Q: The target is the JAB-like toxin 1 domain-containing protein from Bacteroides acidifaciens.

Target sequence: VDPMAEKYYEITPYGYCLNNPIRKIDPTGMVSRDFRIDTNGNIRPIGQSDDKPDRLIGTNQSTDKDESIIVNDKTILPALAGKSNIENRAAPLEGKIVRKVSKGKYSIEVIPTMRQGHAATTRSKADAKNIFIFASKTSNVEWSLSHYKNGNSVVGTLHENSQAPQFSVLGEGYELENQVYDAHSHTGTNPNVDFVPSTPDINAARCLIKVSPNAKVEIYAPWKPGNQWIKLNSYAK

Starting minibinder: MLADADAENQQFTLTEDGVEVLVRVRRKAPNVFKGTVDANQDLSDAELDEVIEAIGQFLVYADAMGVELDPDDD

A: All structures and binding outcomes here are computed, and none has experimental support.

Q: Y61, in the binder's helix, rests against the target's N203 and C207. In the model, does Y61S tighten or loosen the complex?

A: Neither; the modelled complex is about as tight as before. Serine makes no lasting contact, and the binder's K34 and L59 stop packing on the target's E109 and R89. The ring appears dispensable, and the starting design remains the baseline.

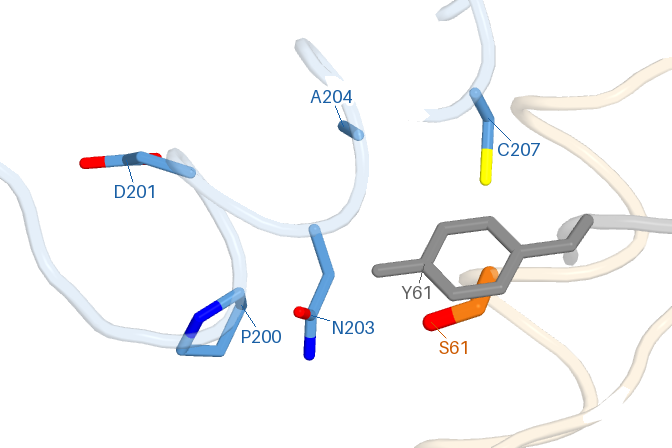
Y61S near the target's N203 and C207, with the old side chain gray, the new one orange and target residues blue. Throughout, dashed lines are the polar contacts of just the one model drawn; the discussion ignores those that don't recur across predictions.

Q: The binder's helical I52 lies against the target's K96, V98 and I108. Does I52V hurt predicted binding?

A: No, it is essentially unchanged. The shorter valine keeps K96 and I108 but loses V98, while the binder's V51 comes against I108, perhaps compensating. I52 stays.

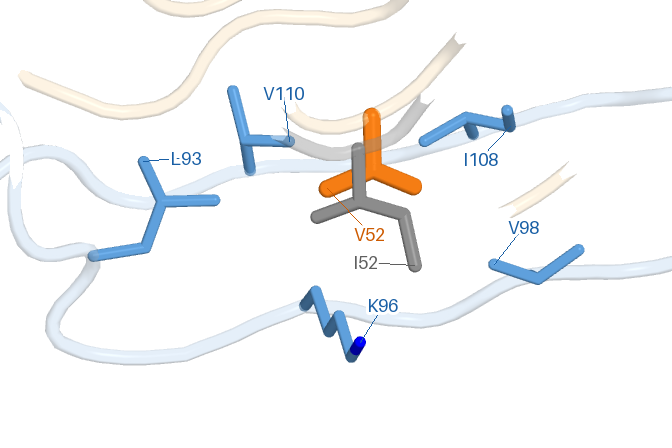
I52V with the target's K96, V98 and I108.

Q: V60, further along that helix, touches the target's A90 and A91. What is the predicted outcome of V60N?

A: An improvement, and this design becomes the baseline. Asparagine only grazes the target's R89, A91 and Q166. Elsewhere, the binder's A5 gains a backbone hydrogen bond to the target's K210, and its V32 and V51 meet I111 and I108, while its K34, I55 and L59 lose packing on E109, V110 and P112. The benefit may come from the binder settling differently, since the asparagine's own contacts do not explain it.

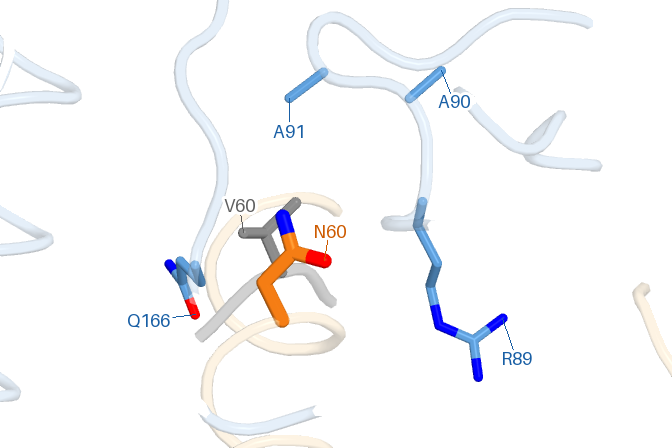
V60N with the target's R89, A90, A91 and Q166.

Q: K34, on the binder's fourth strand, now just brushes the target's S107, I108 and E109. Is the K34R design predicted to bind more tightly than the baseline?

A: No, predicted binding is essentially unchanged. Arginine lies against E109, and the backbone of the binder's N60 hydrogen-bonds to the target's Q166. Both lysine and arginine are long and positive, which may make them interchangeable beside this glutamate. K34 stays.

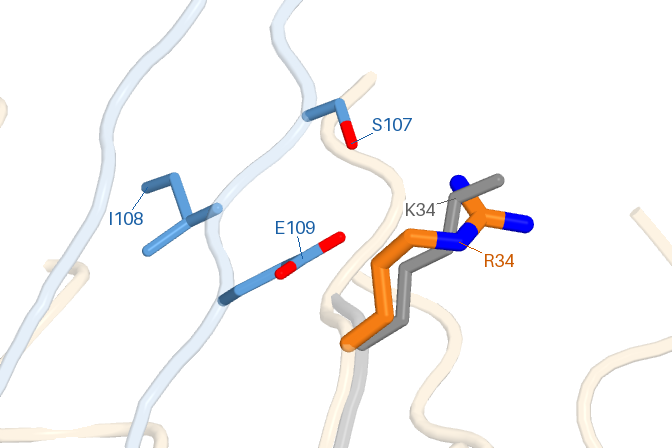
K34R with the target's S107, I108 and E109.

Q: D4, on the binder's first strand, has no lasting contact with the target. Does D4S make the modelled binding better?

A: No, it stays about the same. Serine finds no partner either, so the charge seems to matter little here. The binder's M1 and L2 pick up contacts with the target's R206, and its L59 backbone bonds to R89, but the baseline stands.

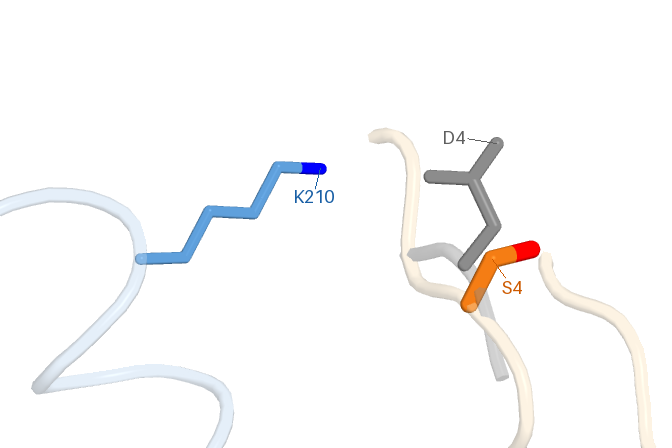
D4S and the target's K210.

Q: A39, on the binder's fourth strand, shares a backbone hydrogen bond with the target's G104. In the model, does A39F tighten or loosen the complex?

A: Neither, so A39 is retained. The backbone bond survives and the ring finds nothing to pack on, which probably explains the indifference. The binder's L59 and N60 gain backbone bonds to the target's R89 and Q166, while its V37 slips off I108.

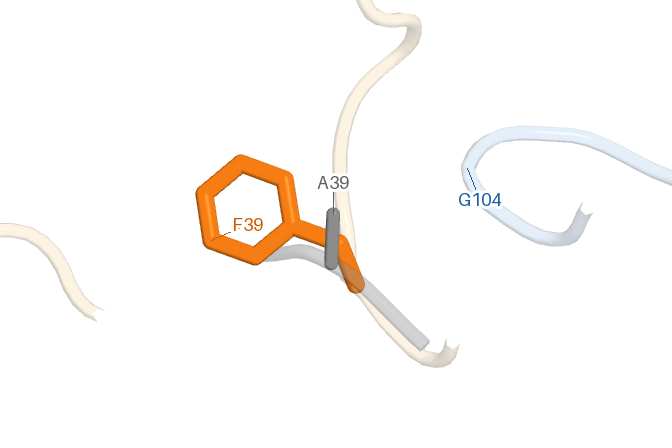
A39F and the target's G104.

Q: In a binder loop, D42 forms a salt bridge with the target's K100, touches K103 and hydrogen-bonds to the G104 backbone. Does D42E hurt predicted binding?

A: No, there is essentially no change. The longer glutamate gives up the G104 bond but keeps the salt bridge and the K103 contact. Either acid seems to suit this lysine-rich patch, and D42 stays.

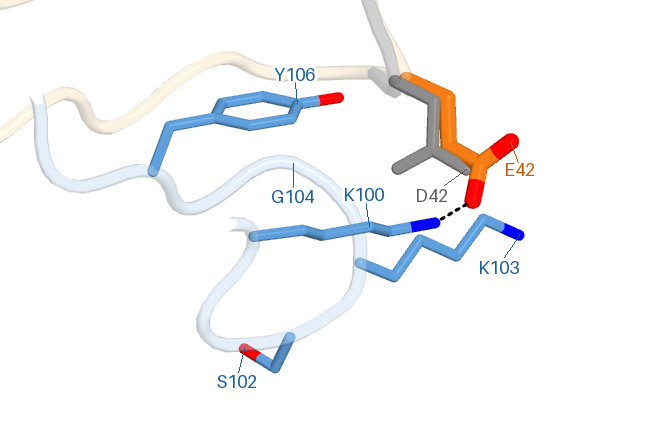
D42E with the target's K100, K103 and G104.

Q: The binder's helical A64 sits against the target's L176. What does the model give for A64I?

A: A large reduction in predicted binding, so alanine stays. Isoleucine meets the target's Q166, A204 and C207 in place of L176. The binder's I55 trades the target's L93 for V110, its L2 loses a backbone bond to N203, and its M65 leaves V211. The branched side chain probably does not fit, forcing the binder to shift.

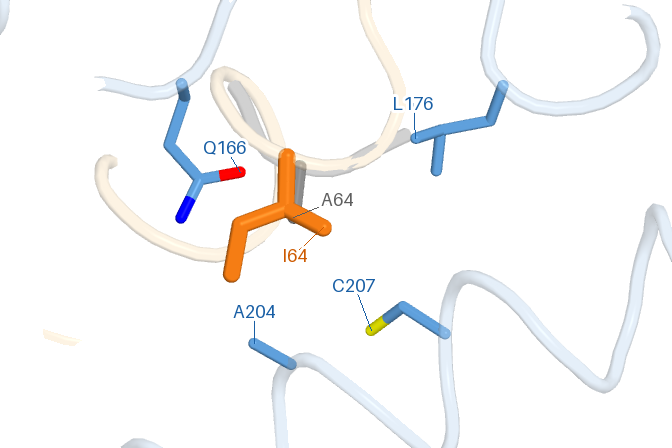
A64I with the target's Q166, L176, A204 and C207, the old binder overlaid on the new pose.

Q: I55, in the binder's helix, packs against the target's L93 and I108. Is the I55V design expected to bind more tightly than the baseline?

A: No, about equally. Valine loses that hydrophobic packing and only skims the target's V110. New contacts from the binder's M1, L2 and V32 to the target's I202, R206 and E109 may offset the loss. I55 is kept.

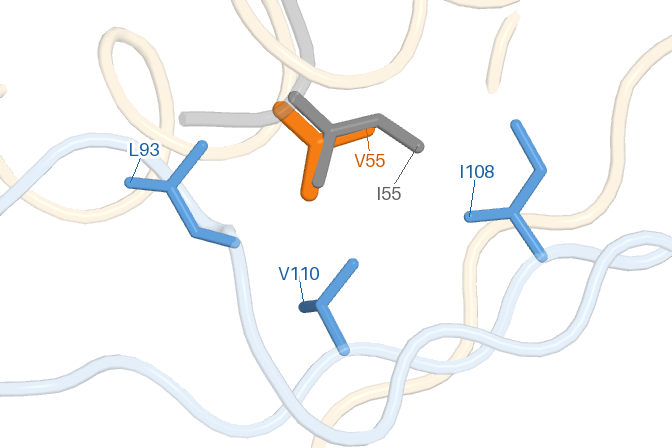
I55V with the target's L93, I108 and V110.

Q: Back to the binder's A64, which rests on the target's L176. Does A64F improve predicted binding?

A: No, the design is predicted to bind far worse and is dropped. Phenylalanine keeps L176 and adds the target's Q166, so lost contacts do not account for it. With isoleucine also faring badly, the likely lesson is that the helix lies too close to the target here for a bulky side chain.

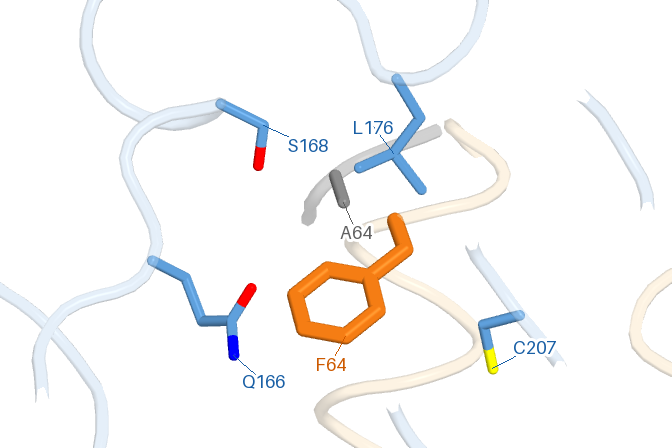
A64F with the target's Q166, S168, L176 and C207.

Q: N31, in the loop before the binder's fourth strand, touches the target's P112 and hydrogen-bonds to its backbone. Does N31V tighten or loosen the modelled complex?

A: Neither. Valine's side chain cannot form that bond and makes only glancing contact with the target's V110, I111 and P112. The bond seems to contribute little, perhaps because water can satisfy the backbone instead. The baseline keeps N31.

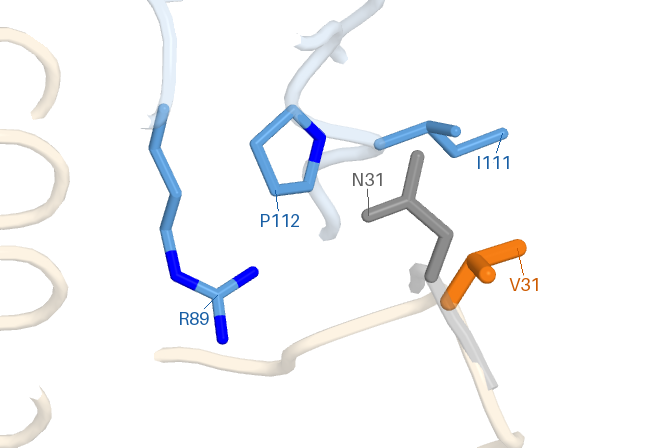
N31V with the target's R89, I111 and P112.

Q: The binder's D4 still has no steady partner on the target. Does D4Y hurt predicted binding?

A: No, it is essentially unchanged, and D4 stays. Like serine, tyrosine makes no lasting contact, suggesting an exposed, tolerant position. The backbone bond to the target's N203 passes from the binder's L2 to A3, and its V51 loses touch with the target's I108.

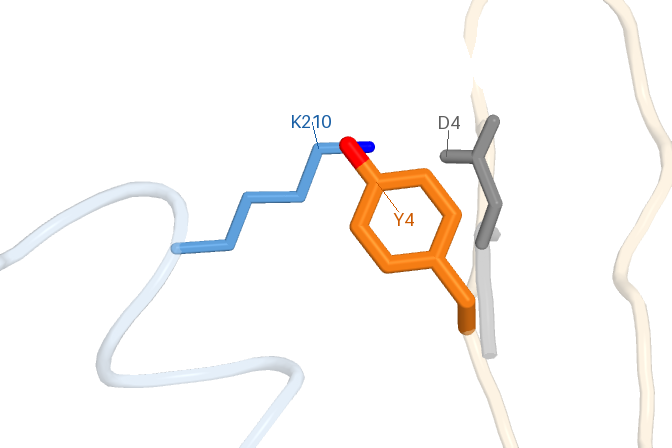
D4Y and the target's K210.

Q: Next door, the binder's A5 bonds through its backbone to the target's K210. What is the predicted outcome of A5M?

A: An improvement, and A5M joins V60N in the baseline. Methionine keeps the K210 bond and reaches the target's C207. The binder's M1 and A3 also take over from L2 in bonding to the target's N203, with A3 packing there too. A long, flexible, nonpolar side chain suits a cysteine neighbour and plausibly helps seat this strand against the target's helix.

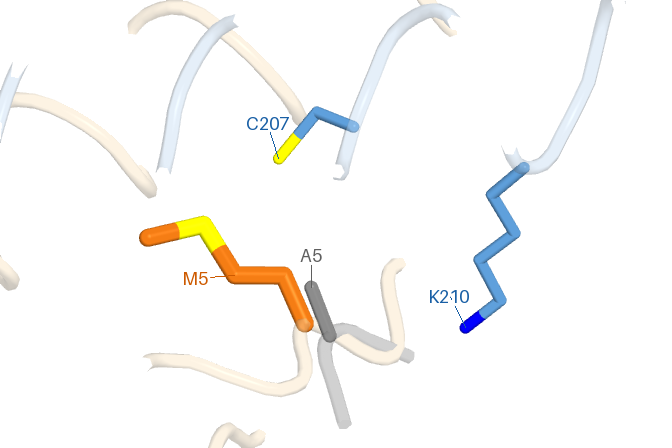
A5M with the target's C207 and K210.

Q: V37, on the binder's fourth strand, pairs backbones with the target's Y106 and packs against Y106 and I108. Is the V37Y design predicted to bind more tightly than the baseline?

A: No; predicted binding is weaker, so valine stays. Tyrosine preserves those contacts, but the binder's neighbouring D38 loses its salt bridge with the target's K105. The large ring may crowd a spot suited to compact, strand-favoring valine and disturb the pairing nearby.

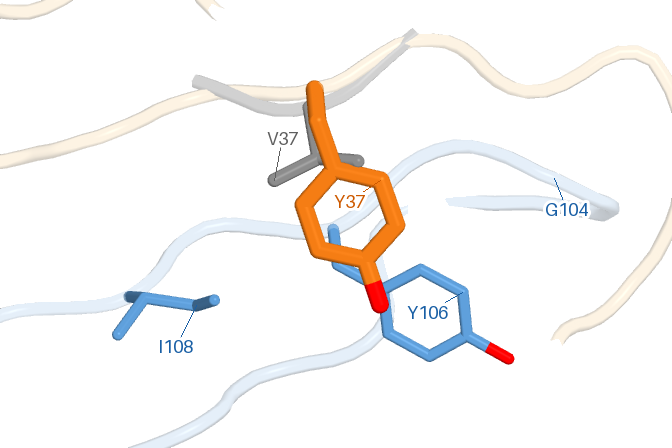
V37Y with the target's G104, Y106 and I108.

Q: On the same strand, F33 pairs backbones with the target's V110 and lies against R89 and P112. Does F33M make the computed binding better?

A: No, it stays about the same. Methionine holds the backbone bond and the P112 contact but gives up R89. A nonpolar side chain seems sufficient without the aromatic ring. F33 remains.

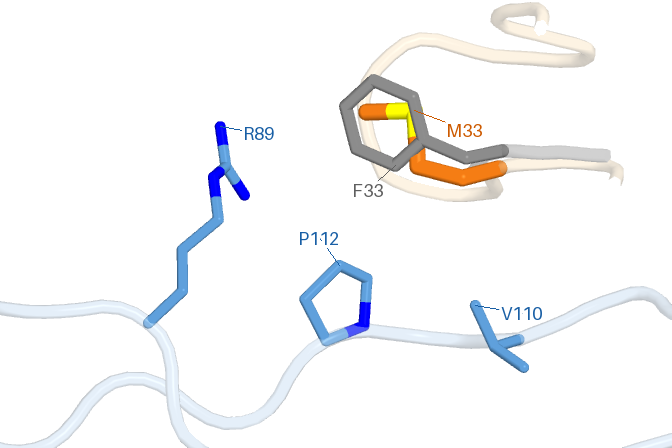
F33M with the target's R89, V110 and P112.

Q: The binder's helical L59 also leans on the target's R89. In the model, does L59I tighten or loosen the complex?

A: Neither, and L59 is kept. Isoleucine still packs on R89, though the binder's I55 loses the target's L93. These equally sized side chains probably cover the arginine's nonpolar stem about equally well.

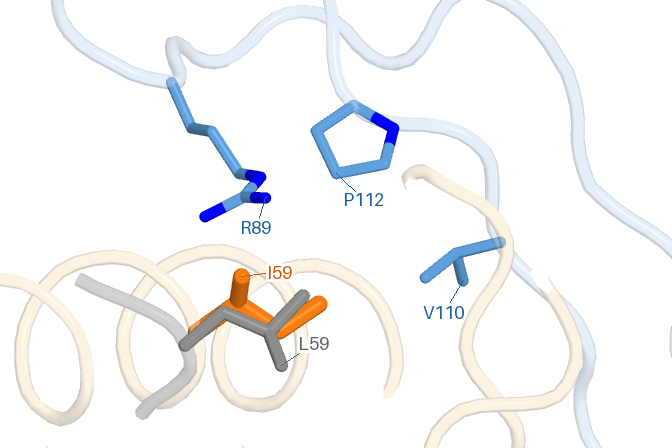
L59I with the target's R89, V110 and P112.

Q: In this baseline, the binder's N31 still hydrogen-bonds to the backbone of the target's P112. Does N31D hurt predicted binding?

A: No, it is essentially unchanged. Aspartate lacks asparagine's hydrogen-bond donor and merely grazes the target's V110, I111 and P112, while the binder's L59 switches from R89 to P112. As with valine, the bond appears optional. N31 stays.

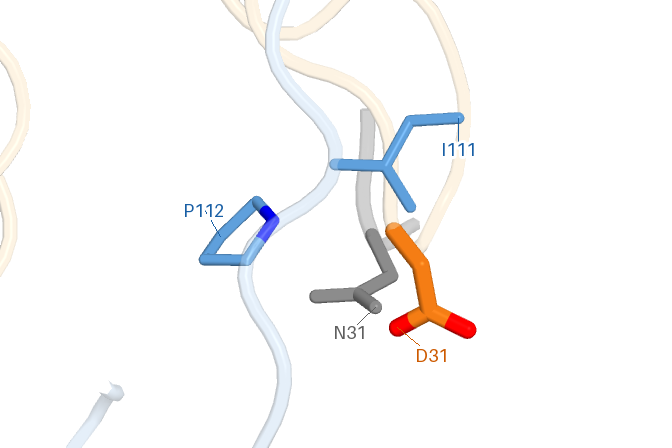
N31D with the target's I111 and P112.

Q: With M5 in place, the binder's K34 still only brushes the target's S107, I108 and E109. What is the predicted outcome of K34R in this setting?

A: No meaningful shift, so lysine stays. Arginine again lies against E109, and again the closer contact seems to add little.

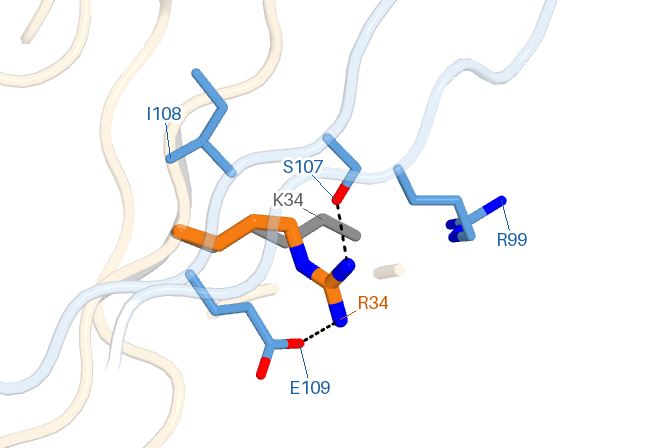
K34R with the target's R99, S107, I108 and E109.

Q: Which design comes out best overall?

A: The one carrying V60N and A5M. It is predicted to bind far better than the starting design, and its interface is modelled with confidence.

Final sequence: MLADMDAENQQFTLTEDGVEVLVRVRRKAPNVFKGTVDANQDLSDAELDEVIEAIGQFLNYADAMGVELDPDDD

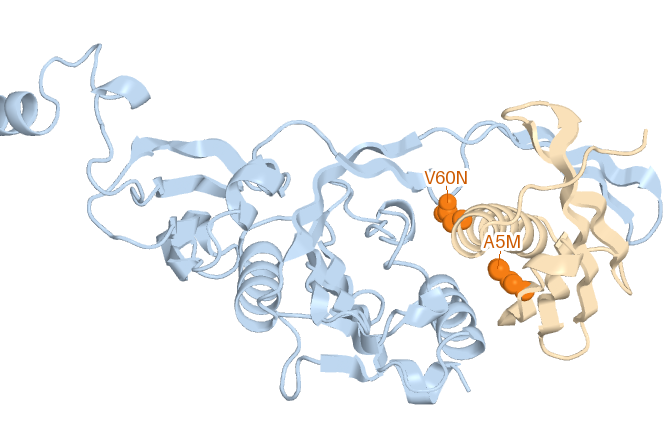
The whole final complex, with the target pale blue, the binder pale orange and the side chains changed by A5M and V60N as orange spheres.

Q: What does this target want from a binder?

A: The predictions favor a strand that pairs with the target's G104, Y106, I108 and V110, here through the backbones of the binder's A39, V37, G35 and F33. Compact valine is preferred to tyrosine at binder position 37, while position 33 accepts phenylalanine or methionine. Complementary charges flank the pairing: the binder's K28, D38, D42 and D63 meet the target's E109, K105, K100 and R89. Of these, only D42 is varied, and glutamate serves equally.

The binder's helix lays nonpolar L48, V51, I52 and I55 over the patch around the target's L93, Y106 and I108, and conservative substitutions at 52, 55 and 59 are tolerated. Asparagine is favored over valine at 60, for reasons that remain unclear. Position 64, facing the target's L176, should stay small.

On the target's helix, the predictions favor backbone bonds from the binder's N-terminal segment to N203, R206 and K210, with methionine at position 5 reaching C207. The substitutions tried at binder positions 4, 31, 34, 39 and 61 change little. The main thing to avoid is added bulk where the fit already looks close, at 37 and above all at 64.